The nanobody covered a largely helical face of a tetratricopeptide repeat-containing protein from Aeromonas, a surface where aromatic and aliphatic side chains lay among charged ones.

Target: MASRFWKRQTRLGNRRFALGDHAGALTCYQQALWSAEQQVMIWPEPDEAVAALVVTYHNLADLLLCLSLPERAAEHLCSAQQRLLTLLGDPQQPSRLKEAALSHLSCCRVELLRFLKEQGPNPAVEQALCQGCPFHPTLH

Starting nanobody: QVQLVESGGALVQPGGSLRLSCAASGFSIFFARMRWYRQAPGKEREWVAGMRFSGGITSYEDSVKGRFTISRDDARNTVYLQMNSLKPEDTAVYYCNVLFLKDYWGQGTQVTVSS

Computed backbone of the complex, before any changes:
């Protein structure tokens, strides 16, 4: 199945992250991102395809925050949202995939807001929040 | 169809422990951010705990830190809330929540902490 490699690399990355193998975790998440991108059009469930992209960008951001690289983490958080906006704006994408992208924008906004709360001001994150302004995420 | 079913709520004495379960169906919790909320009588629903995807990262409302632990079992597609050192102010209906396509909520499970 299209999702098998992505799930395997994500699970391995999570385990390495928990054990303190950050370089190994980074490699796994980068492979997961590559897989999610290669499979976004062929993944049987559009919601899972989009979720795989978003989750992987957010995993990379979390790892980079753990490594004290908040600027790099912010880049990945912003890229998650931008990737979804690019899907939404592409007339060649299936409507189910665009609907899934729209539905996941709130998850991206929640993480951008959390970053500002925990890490302080960041112009790129603030810009991204303005671009996503029509959506109202549920915060925890 | 996305469905969340909470269980494990009970009457317990102060200082006691409970484990709540939230069984999910219609999606994999692997792809989702799972959260616990609670609502005491006459109060607004408040966030209690959340679980991020990566590394098992968890977060907690200040009044429950050190007493409550959120966890998950991907094989059973279930999220747990372990509640220790329970206090009367923890009395509430506890709800499981997921943000996947939109907010989905379970029906809630009653926790009562009383002598």
């Amino acid at each position: 199945m299209a999702s098998r490699f992505w799930k395997r690399q994500t699970r391995l990355g999570n385990r390495r992250f928990a054990l303190g193998d950050h370089a190994g975790a980074l490699t796994c998440y980068q492979q997961a991102l590559w897989s999610a991108e290669q499979q976004v059009m062929i993944w049987p469930e559009p919601d899972e395809a989009v979720a795989a992209l978003v989750v992987t960008y957010h995993n990379l951001a979390d790892l980079l925050l753990c490594l004290s690289l908040p600027e790099r983490a912010a880049e990945h958080l912003c890229s998650a949202q931008q990737r979804l906006l690019t899907l939404l704006g592409d007339p060649q994408q299936p409507s189910r995939l665009k609907e899934a992208a729209l539905s996941h924008l709130s998850c991206c906004r929640v993480e951008l807001l959390r970053f500002l709360k925990e890490q302080g001001p960041n112009p790129a994150v603030e810009q991204a929040l303005c671009q996503g302004c029509p959506f109202h995420p549920t915060l925890h | 169809q996305v469905q969340l079913v909470e269980s494990g709520g009970a009457l317990v004495q102060p200082g006691g422990s409970l484990r709540l379960s939230c069984a999910a169906s219609g999606f994999s919790i692997f792809f989702a951010r799972m959260r616990w909320y609670r609502q005491a009588p006459g109060k607004e629903r408040e966030w209690v705990a959340g679980m991020r995807f990566s590394g098992g990262i968890t977060s907690y409302e200040d009044s429950v830190k050190g007493r409550f632990t959120i966890s998950r079992d991907d094989a059973r597609n279930t999220v747990y809330l372990q509640m220790n050192s329970l206090k009367p102010e923890d009395t509430a209906v506890y709800y499981c929540n997921v943000l996947f396509l939109k907010d989905y909520w379970g029906q809630g499970t009653q926790v009562t902490v009383s002598s």

The structures and every effect on binding came from a model that predicts and assesses interfaces, and nothing was measured. Numbering runs sequentially along each chain, not by an antibody scheme. All swaps were in the nanobody, and each mutant was compared with its parent, the best design up to that point.

The first mutant combined F30W and R35Y in CDR1. F30 had rested against the target's W6, T10 and R11, while R35 only grazed the target's L139. Predicted binding was reduced, and the model could not place the nanobody reliably. The larger indole may have fitted poorly, but the two swaps could not be separated.

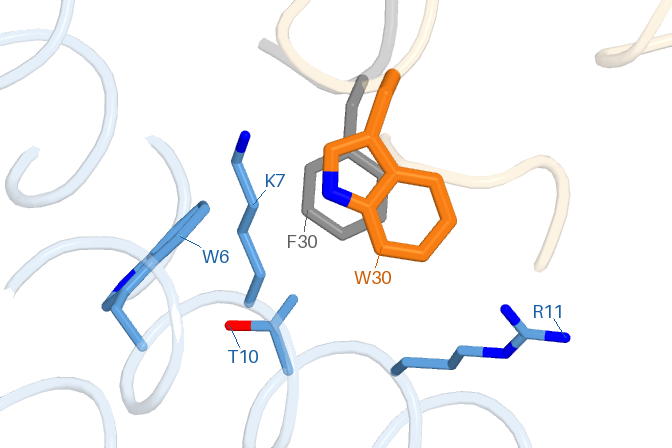
F30W beside target W6, K7, T10 and R11, with the old side chain gray, the new one orange and target residues blue. Dashes in these pictures mark polar contacts in a single prediction; the text counts only contacts that most of the models share.

Next, F30Y added a hydroxyl to that same ring, and S54D put a charge in CDR2, where the serine had brushed target N14 and N59. Computed binding went down, again without a dependable pose. Either polar group could have been costly to bury.

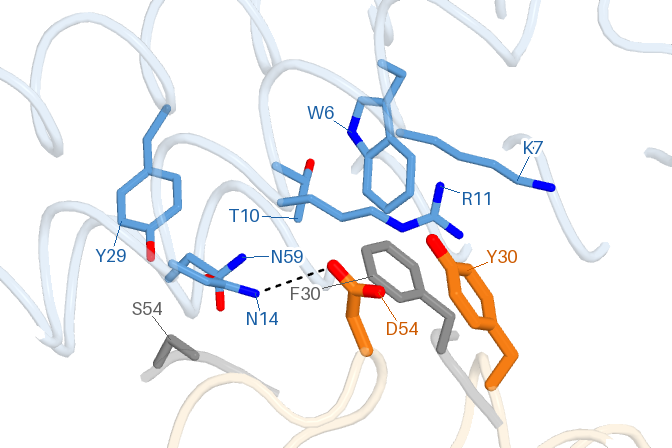
F30Y and S54D among target W6, K7, T10, R11, N14, Y29 and N59.

S54Y then replaced that lightly engaged serine on its own. This was a poorer predicted binder, with an uncertain placement. Possibly there was too little room for a ring beside the target's two asparagines.

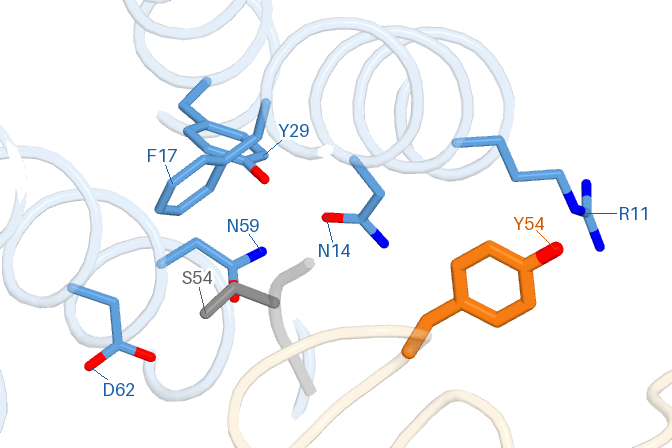
S54Y laid onto the parent's pose, near target R11, N14, F17, Y29, N59 and D62.

R33L in CDR1 came together with F53S in CDR2. R33 had formed a salt bridge with target E111, close to the like charge of target R114, and F53 had packed against target V55. Predicted binding was reduced and no convincing pose emerged. The mutant had given up both an ion pair and a hydrophobic contact, and either loss might have mattered.

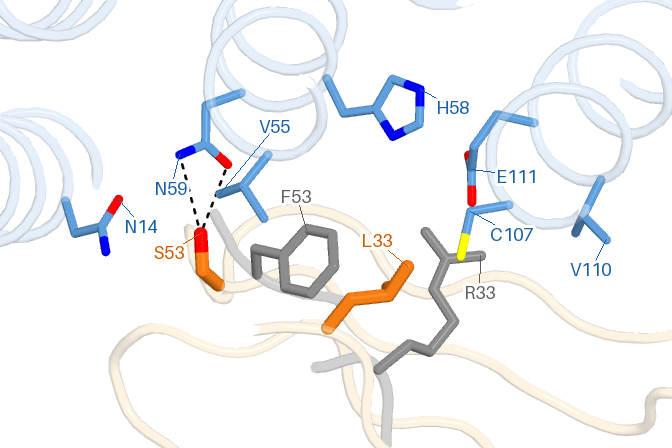
F53S and R33L with target N14, V55, H58, N59, C107, V110 and E111.

R35W exchanged the arginine that grazed target L139 for a large aromatic. Predicted binding was essentially unchanged, and the parent stayed. The tryptophan found no lasting contact, suggesting that this position lay at the margin of the interface. Elsewhere, the nanobody's L99 reached target V110 and its L101 reached target H104, while its F100 left target D47.

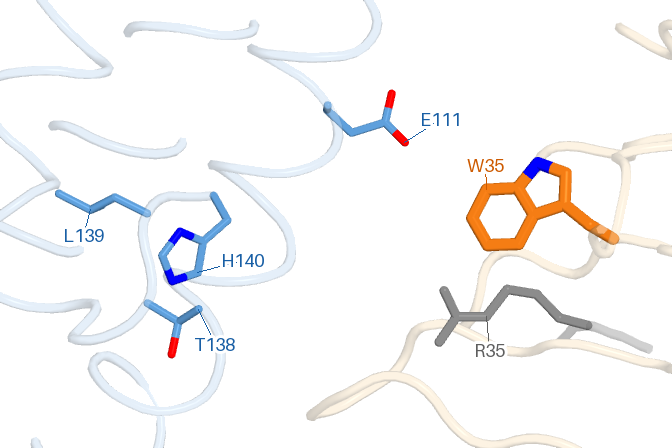
R35W near target E111, T138, L139 and H140.

F30Y was then paired with F31W, enlarging two neighboring CDR1 rings. F30 had lain on target W6, T10 and R11, and F31 among target W6, K7, W43, E48 and A51. Computed binding went down, leaving no trustworthy pose to inspect. Crowding was plausible, though it could not be assigned to either ring.

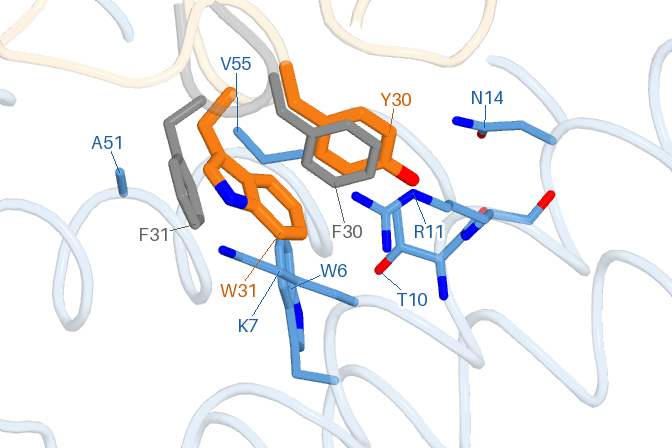
F31W and F30Y laid onto the parent's pose, with target W6, K7, T10, R11, N14, A51 and V55.

R52L removed a CDR2 arginine that had bridged to target D62 and E111, near target R114. The result was a poorer predicted binder that the model could not dock with confidence. Leucine cannot pair with carboxylates, and that loss probably outweighed any relief from repulsion by R114.

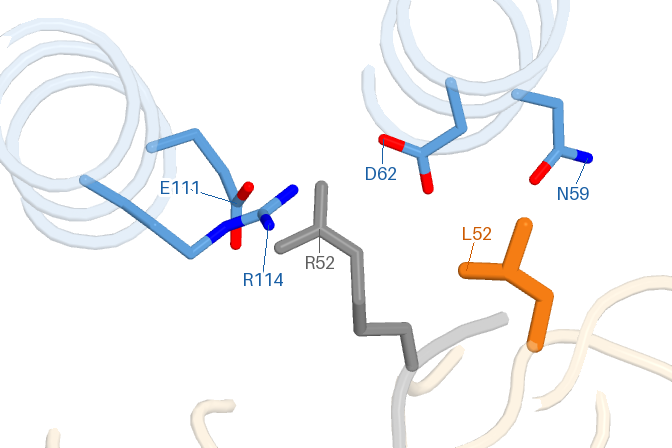
R52L facing target N59, D62, E111 and R114.

In CDR3, L101S shortened a leucine that had leaned on target S103. Predicted binding was greatly improved, and this mutant became the parent. The serine touched both S103 and H104 of the target, while the nanobody's F100 gained target H104 and its L99 gained target V110. Similar neighboring contacts had appeared with R35W to no benefit, so they were unlikely to be the whole explanation. A polar residue may simply have suited this polar spot better.

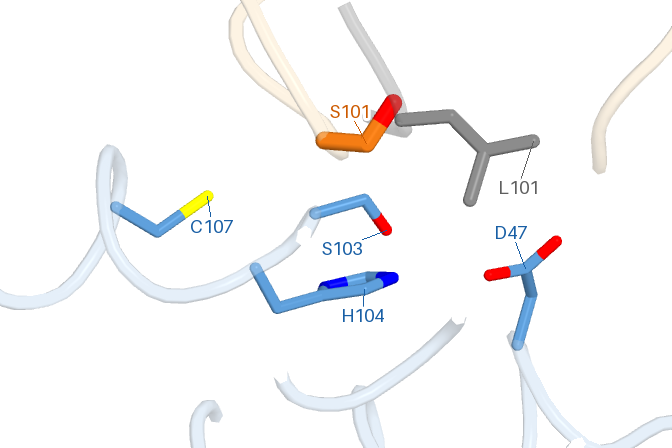
L101S with target D47, S103, H104 and C107.

F31G stripped away the ring that sat among target W6, K7, W43, E48, A51 and A52. Computed binding went down sharply. The pose shifted, and the glycine merely skimmed target N14. The nanobody's R33 and R35 found salt bridges to target D62 and E111 respectively, but its F53 lost target V55 and its F100 lost target D47 and H104. The ring had apparently anchored the whole arrangement.

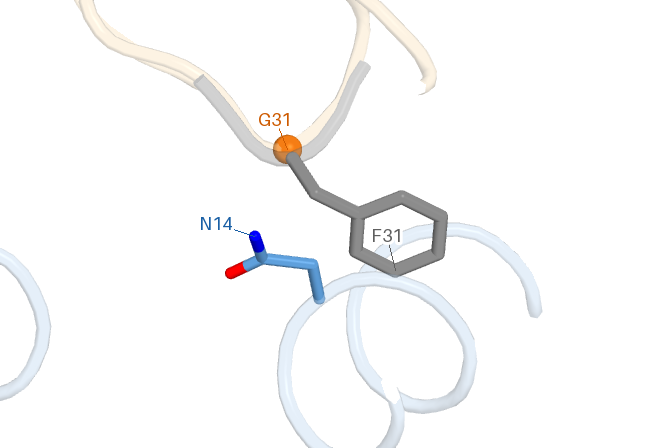
F31G near target N14, with the parent laid onto the new pose.

F100Y added a hydroxyl to the CDR3 ring lying against target D47, A51 and H104. This was a better predicted binder and was carried forward. The tyrosine kept that packing and made a hydrogen bond to D47, the likely source of the gain, since a carboxylate is a good acceptor. The nanobody's S101 also formed a backbone-to-backbone hydrogen bond with target C107, and its R33 gained a salt bridge to target D62 as its R52 lost the one to E111.

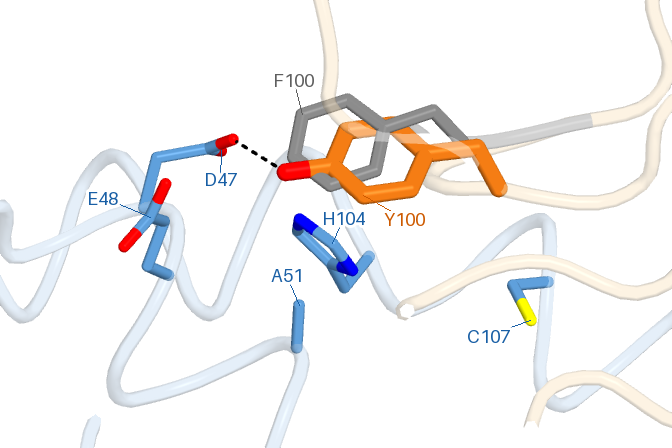
F100Y with target D47, E48, A51, H104 and C107.

F30N put a small amide in place of the ring that now covered target W6, K7, T10 and R11. Predicted binding was strongly reduced, and the pose became unreliable. An indole and the aliphatic stems of lysine and arginine offer a greasy surface, which asparagine presumably covered poorly.

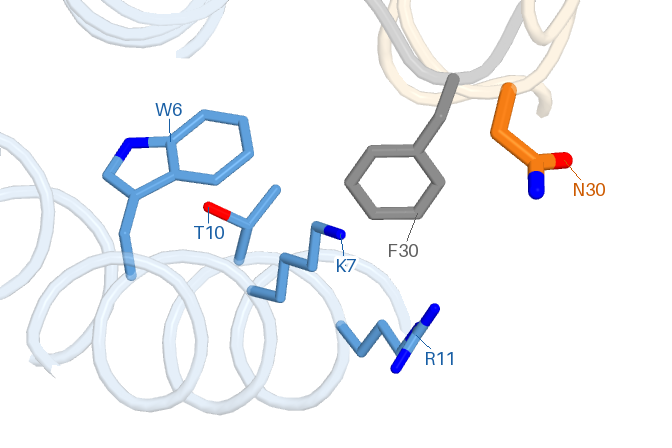
F30N beside target W6, K7, T10 and R11.

F53W and I57V arrived together in CDR2, where F53 had contacted target V55 and H58, and I57 target F17. Computed binding went up, making this the new parent. The tryptophan kept both contacts, extended to target C107 and E111, and gained a backbone hydrogen bond to target N14. The valine held F17 and added target A18. Broader packing was a reasonable explanation, although neither swap was tested alone.

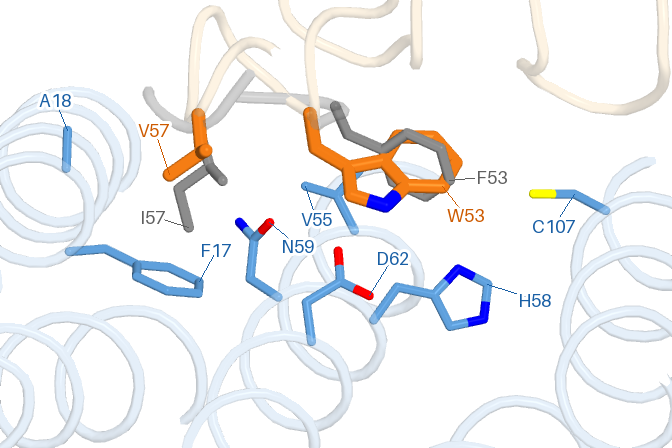
F53W and I57V among target F17, A18, V55, H58, N59, D62 and C107.

Y100F took the hydroxyl back off the tyrosine that was hydrogen-bonded to target D47. The mutant was a much poorer predicted binder. The ring still packed on target D47, A51 and H104, but the hydrogen bond was gone, as were the nanobody's S101 backbone bond to target C107 and its L99 contact with target E111. Its F31 picked up target K7. Together with F100Y, this suggested that the hydroxyl helped hold CDR3 in place.

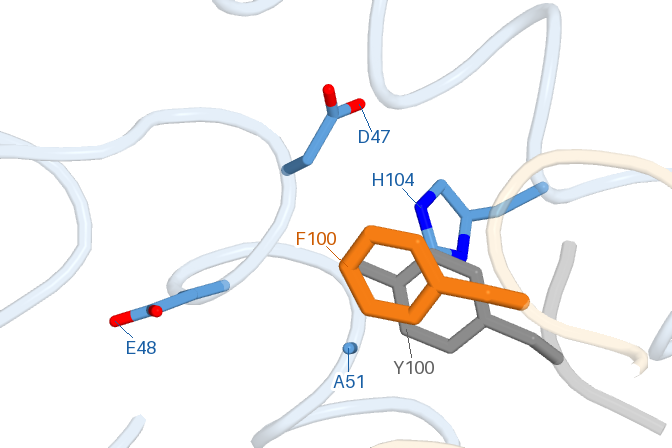
Y100F with target D47, E48, A51 and H104.

F30L substituted an aliphatic side chain for the ring on target W6, K7, T10 and R11. Predicted binding was about the same, so the parent was retained. Leucine kept all of these but T10. Small gains elsewhere, including the nanobody's S54 on target F17, came with losses such as its R33 salt bridge to target E111. Set against F30N, this implied that nonpolar character mattered more here than aromaticity.

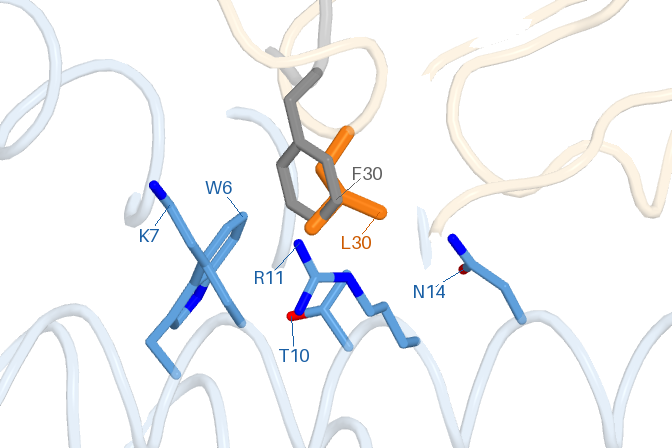
F30L beside target W6, K7, T10, R11 and N14.

R35K was combined with G55N in CDR2. R35 had no stable partner, and G55 only brushed target N14. Computed binding went down. The lysine remained unengaged, whereas the asparagine packed on target F17 and hydrogen-bonded to target N59 and D62. The nanobody's S54 also bonded to N59, and its F31 lost target W43. The added contacts did not explain the decline; losing glycine's flexibility may have contributed, but that swap was not isolated.

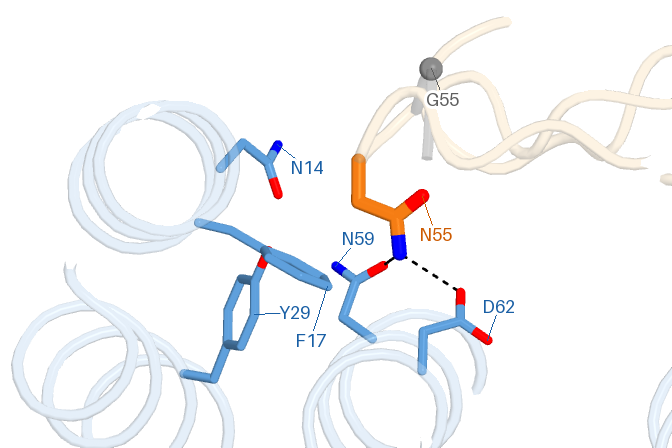
G55N near target N14, F17, Y29, N59 and D62, with the parent laid onto the new pose.

S101Q lengthened the serine that touched target S103 and H104 and shared a backbone hydrogen bond with target C107. Predicted binding was effectively unchanged, and the swap was not kept. Glutamine preserved those contacts and hydrogen-bonded to target D47, while the nanobody's Y100 lost its hold on that residue. One donor seemed to have replaced another, and position 101 evidently had room for a longer polar side chain.

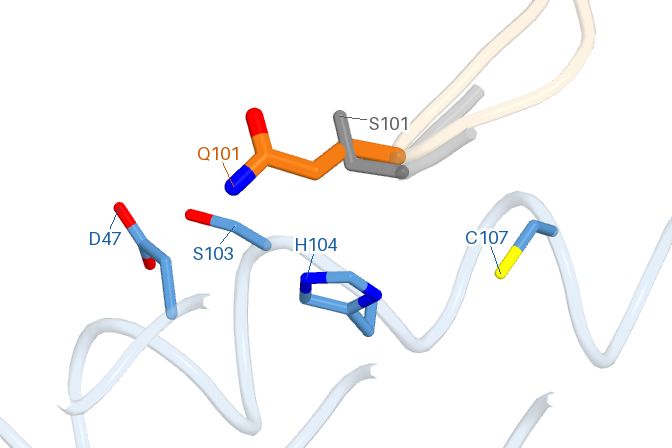
S101Q with target D47, S103, H104 and C107.

The best design overall carried F53W, I57V, F100Y and L101S. It was a far better predicted binder than the starting nanobody, with a confidently modelled interface.

Final nanobody: QVQLVESGGALVQPGGSLRLSCAASGFSIFFARMRWYRQAPGKEREWVAGMRWSGGVTSYEDSVKGRFTISRDDARNTVYLQMNSLKPEDTAVYYCNVLYSKDYWGQGTQVTVSS

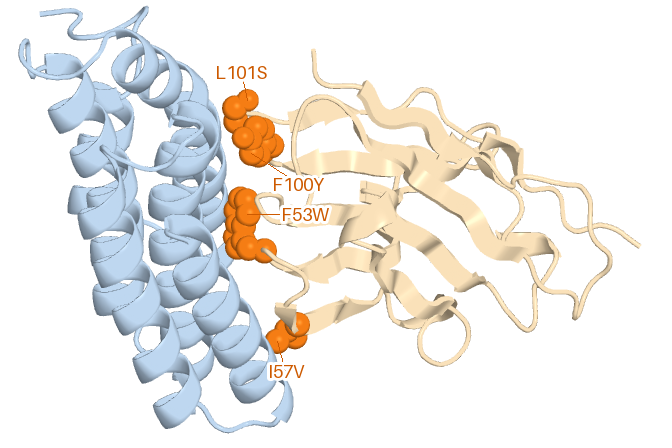
The final complex, with the target pale blue, the nanobody pale orange and the side chains that differ from the start as orange spheres.

For this target, the predictions favored hydrophobic cover from CDR1: phenylalanine or leucine at 30 against target W6, K7 and R11, and phenylalanine at 31 against target W6, W43 and A51. They favored arginine at 52 facing target D62, and the best design also kept R33 paired with target D62 and E111. Tryptophan at 53 and valine at 57 were favored as a pair, covering target V55, H58, F17 and A18. In CDR3, where L99 lay on target C107 and V110, the preference was for tyrosine at 100 donating to target D47 and a polar residue at 101 beside target S103 and H104. Position 35 offered no predicted gain. The changes to avoid were a small polar residue at 30, losing the ring at 31 or the charge at 52, a bulky ring at 54 and, less certainly, enlarging the CDR1 aromatics.